Mutating a minibinder against a bacterial deaminase-reductase domain

The target is a bacterial protein containing a bifunctional deaminase-reductase C-terminal domain. Its binding site combines hydrophobic and charged helical surfaces with loops rich in tryptophan, proline and aspartate.

Target sequence: MARVTADITVSADGYSSGPNQSKDDPLGEQGERLHEWMFAHAADHEDEIAAILEARAYIMGRNMFGPVRGEWTGDWQGWWGPEPPYHHPVFVLTHHPRESVEMLGGTTFHFVTDGPEAAMVRAREAAGDGDIAIAGGADTLNQFLALGLVDVLRLHVAPMTLGISEHREVVRVFDGVPARRLKPAHVRATPHVTHMTYELH

Starting 72-residue binder: KKKKKEKAKKLFKKLIKLYKKAKKKGSVLAPPALELIEEFRKNPSDAVYKKMEIFFDLFFLFFPPFFFLFLD

Here is the predicted structure of the unmutated complex.
């Protein structure tokens, strides 16, 4: 059965990014260090990386697709050039309709104006028996968690705290998510990260 | 094939430029990227090419604005 998956790297105190995010520092202060397991120590984490790359459809928020809000003006086709890394259909949540954009390498961006549930219906159809990944940071993930639309959550907990609770503007994983039980399915720790897999249904 | 080799050369030049700029600005993720590119330049095998492909697919999955800021 096809499942909705989400993977997020998070600090031990719950943050997926630091304060003062900008175009020059997209993850904010200390945010890049959260991802060292994946990029500096990939050889120790091949199974977890392979799982991230298995999806056959994706859902993302418009802010992950591009920098401009409102009506579509111009010809923006994403950050990635002609061959984005998704290689499968990608459903972009937006309030403004736009024709699908077919890219090289198997990626097509579809723009969905009817909300997350409608995007999920379309993503399931596109993925067939394959998994659907929620792409994006804590804000997008929390939205789908609150709607009960995630089946498998993989937390990749970096062995650090950011210590930034005074920065109320920085979203934590699970902000706005109702209380619920999580079923542990798998845990694996290395010196660089603790991988925690939870089933939600 | 000769076309695949020339395409890879152009991509490597762009990626090297990108990550050198990022390293100069203090990115902690740029050094692993540059090390992997150098590993391929020294040993251009299918195995190292696959490792690079996975690395950069992940990088662009998680850091889309990074690519835009440093290439253009």
């Amino acid at each position: 059965m096809a499942r909705v998956t989400a993977d997020i790297t998070v600090s031990a105190d719950g943050y997926s990014s630091g304060p003062n995010q900008s175009k020059d520092d997209p993850l904010g202060e200390q945010g890049e260090r959260l991802h060292e397991w994946m990029f500096a120590h990939a050889a120790d984490h091949e199974d977890e990386i392979a799982a991230i790359l298995e999806a056959r459809a994706y859902i993302m928020g418009r802010n992950m697709f591009g920098p401009v809000r409102g009506e579509w003006t111009g010809d923006w086709q994403g950050w990635w050039g002609p061959e984005p890394p998704y290689h499968h259909p990608v459903f972009v949540l937006t309030h403004h309709p736009r024709e699908s954009v077919e890219m090289l390498g198997g990626t097509t961006f579809h723009f969905v104006t009817d909300g997350p549930e409608a995007a999920m219906v379309r993503a399931r159809e596109a993925a067939g028996d394959g998994d659907i990944a929620i792409a994006g940071g804590a804000d997008t993930l929390n939205q789908f968690l609150a709607l009960g639309l995630v089946d498998v959550l993989r937390l990749h907990v970096a062995p650090m705290t950011l210590g930034i609770s005074e920065h109320r503007e920085v979203v934590r994983v699970f902000d706005g998510v109702p209380a619920r039980r999580l079923k542990p399915a798998h845990v694996r720790a290395t010196p660089h990260v603790t991988h925690m897999t939870y089933e939600l249904h | 094939k000769k076309k695949k080799k020339e395409k890879a050369k152009k991509l490597f030049k762009k990626l090297i430029k990108l990550y050198k700029k990022a390293k100069k600005k203090g990115s902690v993720l740029a050094p692993p990227a540059l090390e992997l590119i150098e590993e391929f330049r020294k040993n251009p095998s299918d195995a190292v090419y696959k490792k690079m492909e996975i690395f950069f697919d992940l990088f662009f999955l998680f850091f889309p604005p990074f690519f835009f800021l440093f290439l253009d």

All structures and binding changes here are computed, and none is confirmed by experiment. Each variant is compared with its parent, the best design so far, which stays in place unless a variant beats it. Mutated residues belong to the binder, and the residues they touch belong to the target.

1. Q: What do V28I and D57I do? Val28 touches Glu32 and Arg33, while Asp57 rests on Pro85. A: Predicted binding is reduced. No reliable pose emerges, so neither mutation can be singled out.

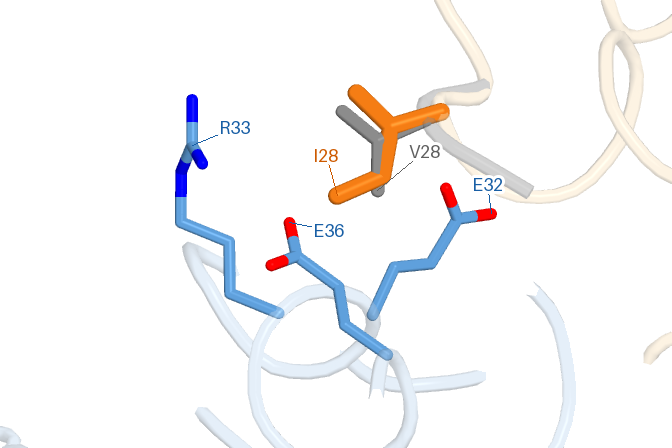
V28I beside target Glu32, Arg33 and Glu36, with the old side chain gray, the new one orange and target residues blue. Each close-up shows one of several predicted models, with close polar atoms joined by dashes; a bond that most other predictions lack is treated as absent in the text.

2. Q: How do F62W and F63Q fare? Phe62 in helix 3 meets Met38 and Ile52, and Phe63 in the following loop meets Leu27, His35 and Phe39. A: The variant scores below the parent. Its pose is uncertain, but added bulk or polarity may disturb this largely hydrophobic patch.

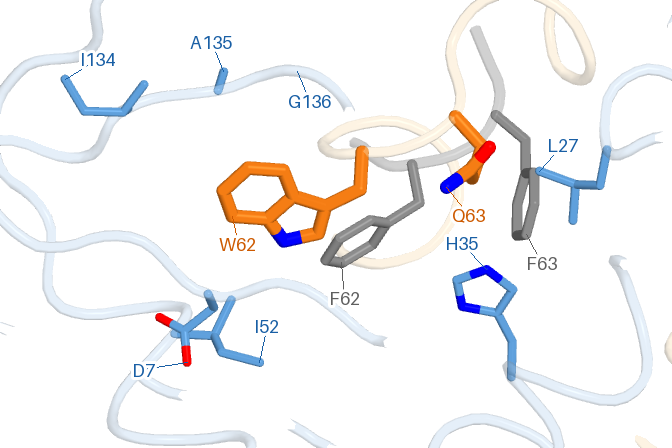
F62W and F63Q with target residues including Leu27, His35 and Ile52.

3. Q: What about L58F? Leu58 in helix 3 nestles among Met38, Phe39, Ile49 and Leu53. A: Predicted affinity decreases sharply. The binder cannot be placed with confidence, perhaps because a rigid ring overfills a space that suits leucine.

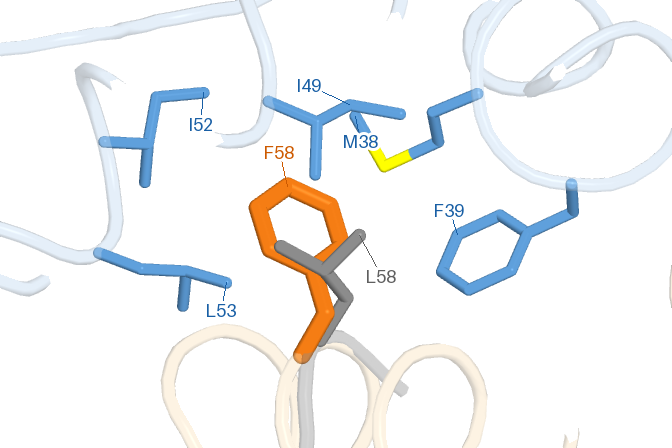
L58F among target Met38, Phe39, Ile49, Ile52 and Leu53.

4. Q: What follows from F59M and L61V in helix 3? Phe59 leans on Phe39, and Leu61 on Pro85 and Tyr86. A: The pair is expected to hurt. Losing a ring and shortening a side chain could loosen packing, though there is no dependable pose to check.

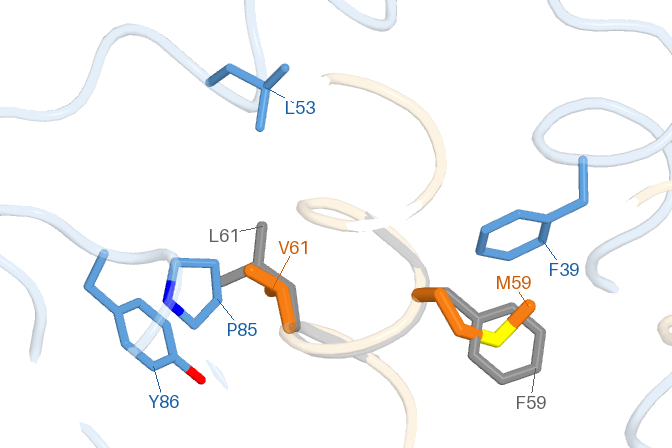
F59M and L61V with target Phe39, Leu53, Pro85 and Tyr86.

5. Q: How do L29V and F60Q compare? Leu29 in helix 2 touches Glu32, His35, Glu36 and Phe39, while Phe60 in helix 3 touches Trp80 and Pro85. A: Predicted binding is improved, and both mutations carry forward. Val29 retains Glu32 and Phe39, and Gln60 keeps Pro85 and the backbone hydrogen bond to Trp80. Binder Phe62 now reaches target His35, possibly using room freed by the smaller valine.

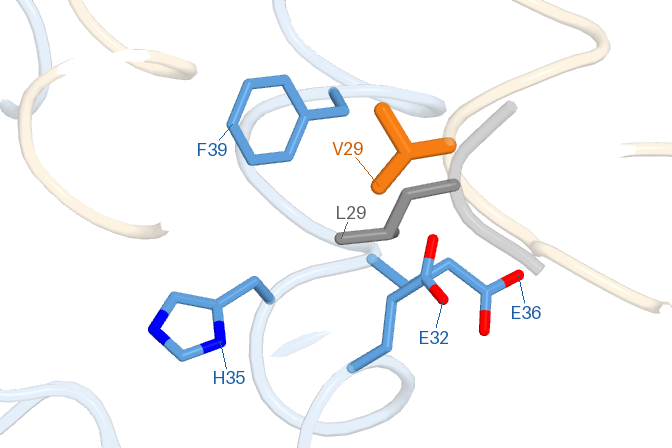
L29V with target Glu32, His35, Glu36 and Phe39.

6. Q: What does F12H do? Phe12 in helix 1 has no lasting contact with the target. A: Predicted affinity increases greatly, making this the parent. His12 makes no steady contact either. Binder Val28 gains target Glu36 and binder Phe62 regains Ile52, while other contacts disappear. The effect may be indirect, as the contacts do not explain its size.

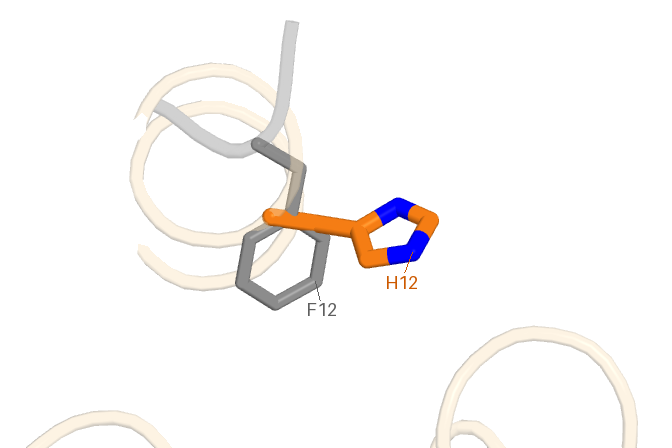
F12H with the old binder laid onto the new pose and no target residue close enough to draw.

7. Q: What happens with P32S and F63S? Pro32 in helix 2 sits against Phe39 and Ala40, and Phe63 spans Leu27, Glu32, His35 and Phe39. A: The pair is computed to be strongly unfavorable. Ser32 hydrogen-bonds to the backbone of Phe39 and Ala40, but Ser63 reaches only Leu27. The new bonds probably cannot repay the lost packing.

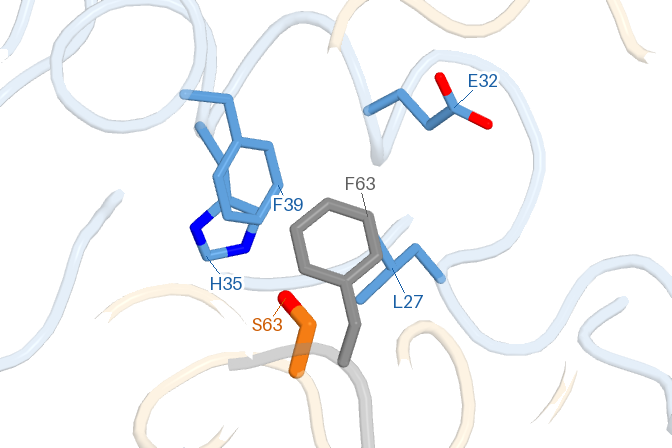
F63S with target Leu27, Glu32, His35 and Phe39.

8. Q: How does S27G fare? Ser27, in a loop, hydrogen-bonds to Glu32. A: Predicted binding is reduced. Gly27 only grazes Glu32, and the lost bond or a floppier loop likely outweighs a new salt bridge from binder Lys25 to target Asp25.

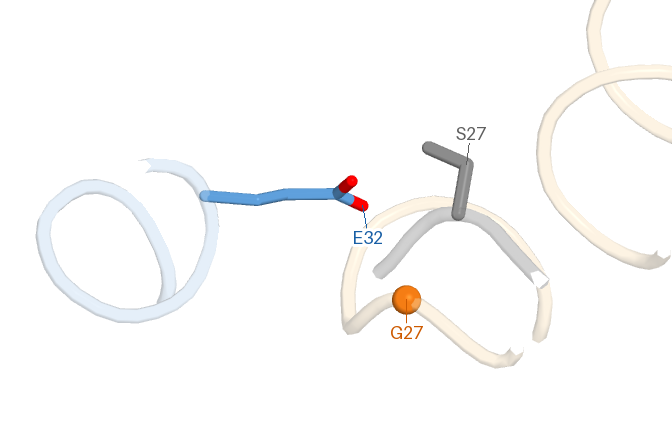
S27G beside target Glu32.

9. Q: What about F62L and F63E? Phe62 contacts His35, Met38 and Ile52, and Phe63 still covers Leu27, Glu32, His35 and Phe39. A: This variant scores far below the parent. Leu62 takes over Leu27 and Phe39 but leaves Met38 and Ile52, and Glu63 touches only Pro26. A carboxylate probably fits poorly among hydrophobic groups and beside the target's acidic Glu32.

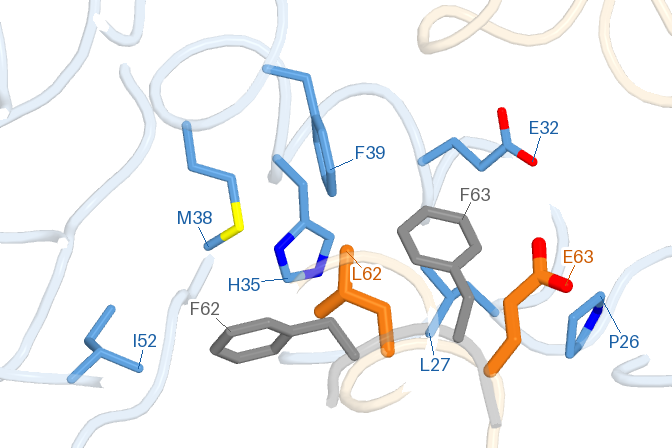
F62L and F63E with target residues including Pro26, Leu27, Met38 and Phe39.

10. Q: What does P32I do where Pro32 meets Phe39 and Ala40? A: It is expected to hurt badly. Ile32 keeps the same partners, so these contacts do not explain the drop. Proline's compact ring or its backbone constraint may matter in helix 2.

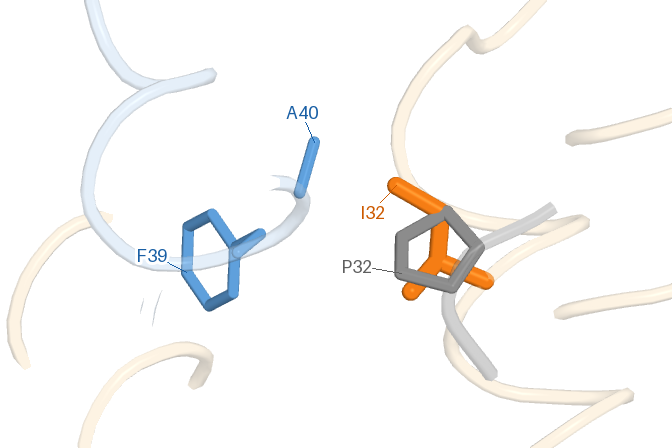
P32I beside target Phe39 and Ala40.

11. Q: How do D57Q and P65G fare? Asp57 touches Pro85 and hydrogen-bonds to His87, while Pro65 in helix 4 touches Pro26 and Trp79. A: The pair is computed to be favorable and joins the parent. Gln57 trades the His87 bond for one to the Pro85 backbone and reaches Leu53, whereas Gly65 makes little contact. Binder Gln60 also bonds to the target's Glu83 backbone. Glutamine's longer, neutral side chain may help, though its effect is not isolated.

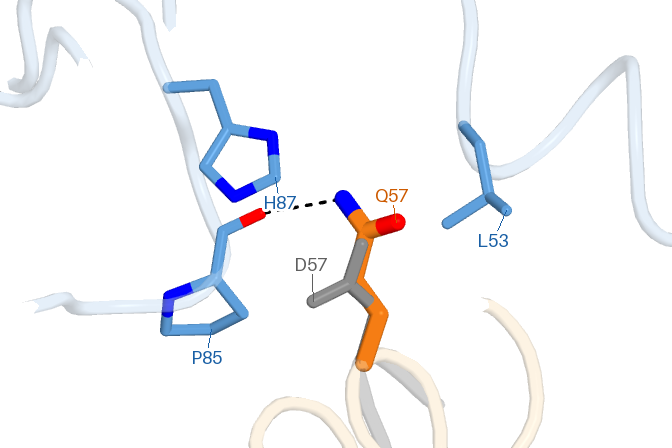
D57Q with target Leu53, Pro85 and His87.

12. Q: What follows from V28M, Q57Y and F67I? Val28 contacts Glu32, Arg33 and Glu36, Gln57 contacts Leu53 and Pro85, and Phe67 in helix 4 lies against Trp80. A: Predicted affinity decreases steeply. No trustworthy pose results, so losing glutamine's bond to Pro85 is only one possible cause.

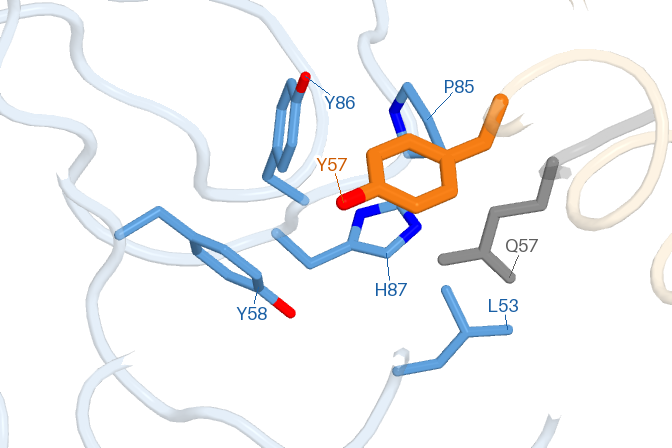
Q57Y with target residues including Leu53, Pro85 and Tyr86.

13. Q: What about V28I, F63M and F68Y? Val28 meets Glu32, Arg33 and Glu36, Phe63 meets Leu27, Glu32, His35 and Phe39, and Phe68 in helix 4 meets Trp76 and Trp79. A: Predicted binding is improved, and all three are kept. Ile28 loses Arg33, while Met63 and Tyr68 retain their predecessors' partners. Flexible, hydrophobic methionine plausibly preserves packing that polar replacements cannot. V28I also appears in the unfavorable variant 1, so its own contribution is unclear.

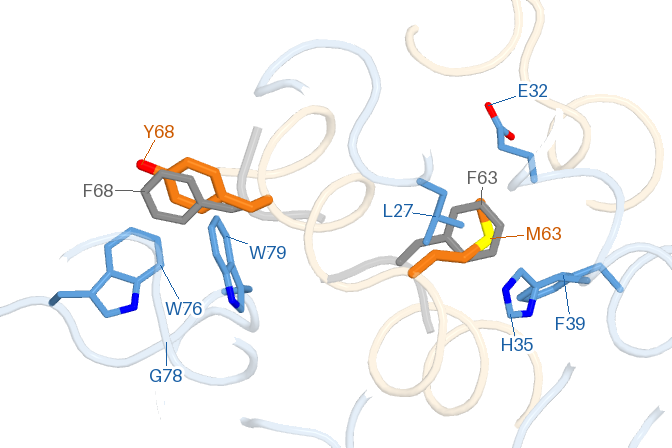
F63M and F68Y with target residues including Leu27, Phe39, Trp76 and Trp79.

14. Q: What do L61M and F67Y do? Leu61 rests on Pro85 and Tyr86, and Phe67 on Trp80. A: Predicted binding is essentially unchanged, so the parent stays. Met61 adds Leu53 and Tyr67 adds Gly81, but losses elsewhere, including binder Met63's contact with target Leu27, may offset these gains.

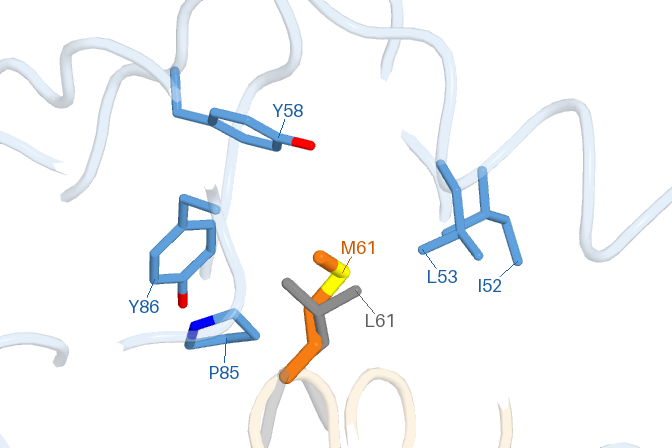
L61M with target residues including Leu53, Pro85 and Tyr86.

15. Q: How do Q57I and L69K compare? Gln57 touches Leu53 and bonds to the Pro85 backbone, while Leu69 in helix 4 touches Asp24. A: Predicted binding is greatly reduced. Ile57 adds Tyr86 but loses the hydrogen bond, and Lys69 moves to Pro26. The pose shifts, bringing binder helix 1 against target Trp79 and Trp80 and breaking binder Gln60's bonds to Trp80. Those lost polar links may help align helix 3.

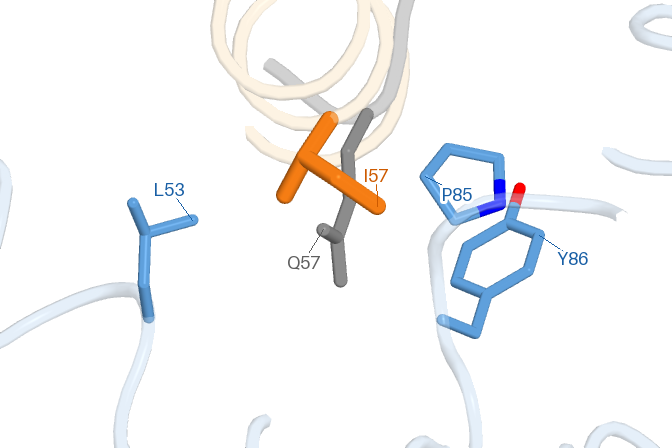
Q57I with target Leu53, Pro85 and Tyr86, the old binder laid onto the new pose.

16. Q: What happens with K25R, E35K and F66L? Lys25 in helix 1 brushes Asp24, Glu35 in helix 2 has no steady partner, and Phe66 in helix 4 covers Asp25, Pro26, Leu27 and Glu32. A: The variant scores about level with the parent and is not kept. Arg25 forms a salt bridge with Glu32 and bonds to the Asp24 backbone, Lys35 stays unengaged, and Leu66 makes only faint contact. Polar gains and packing losses may cancel.

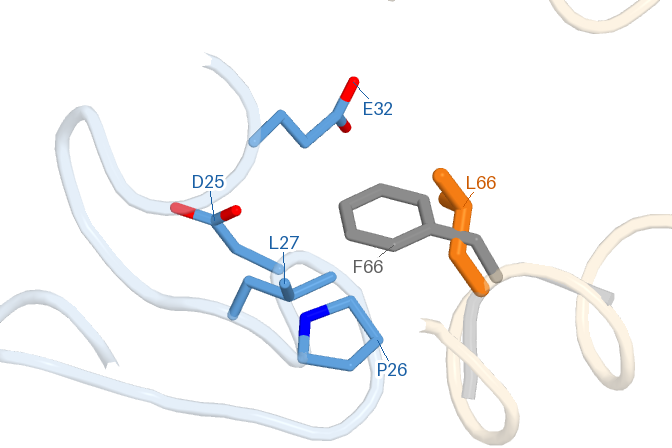
F66L with target Asp25, Pro26, Leu27 and Glu32.

The best design is variant 13, which carries F12H, V28I, L29V, D57Q, F60Q, F63M, P65G and F68Y. Its predicted binding is far better than the starting design's, and its interface is modelled with confidence.

Final sequence: KKKKKEKAKKLHKKLIKLYKKAKKKGSIVAPPALELIEEFRKNPSDAVYKKMEIFFQLFQLFMPGFFYLFLD

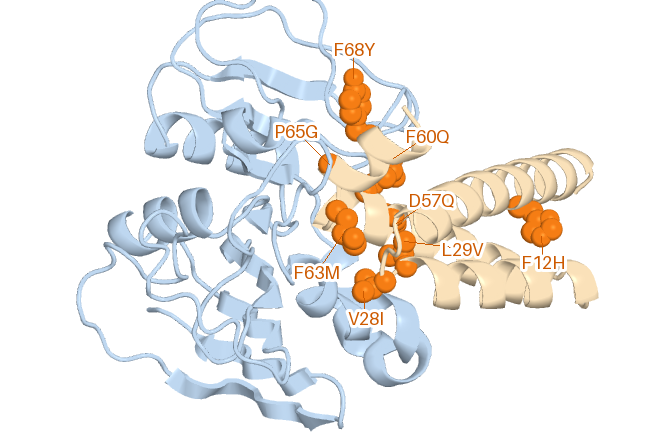
The final complex, with the target pale blue, the binder pale orange and side chains that differ from the start as orange spheres.

The predictions favor a hydrophobic core around target Met38 and Phe39, built from binder Val29, Pro32, Phe55, Leu58, Phe59, Phe62 and Met63. Shape appears to matter, since L58F and P32I each keep a hydrophobic side chain yet sharply lower predicted affinity. Beside this core, binder Leu61 covers target Pro85 and Tyr86, and the rings of binder Pro64, Phe67 and Tyr68 meet the target's tryptophans.

Around that packing, the predictions favor neutral hydrogen-bonding side chains: binder Ser27 for target Glu32, and glutamines at binder positions 57 and 60 for the backbone of the target loop from Trp80 to Pro85. They also favor histidine over phenylalanine at position 12, away from the interface. They argue against glycine at 27 and, more tentatively because these mutations come in combinations, against polar residues at 63, replacements for Phe62, and isoleucine or tyrosine at 57.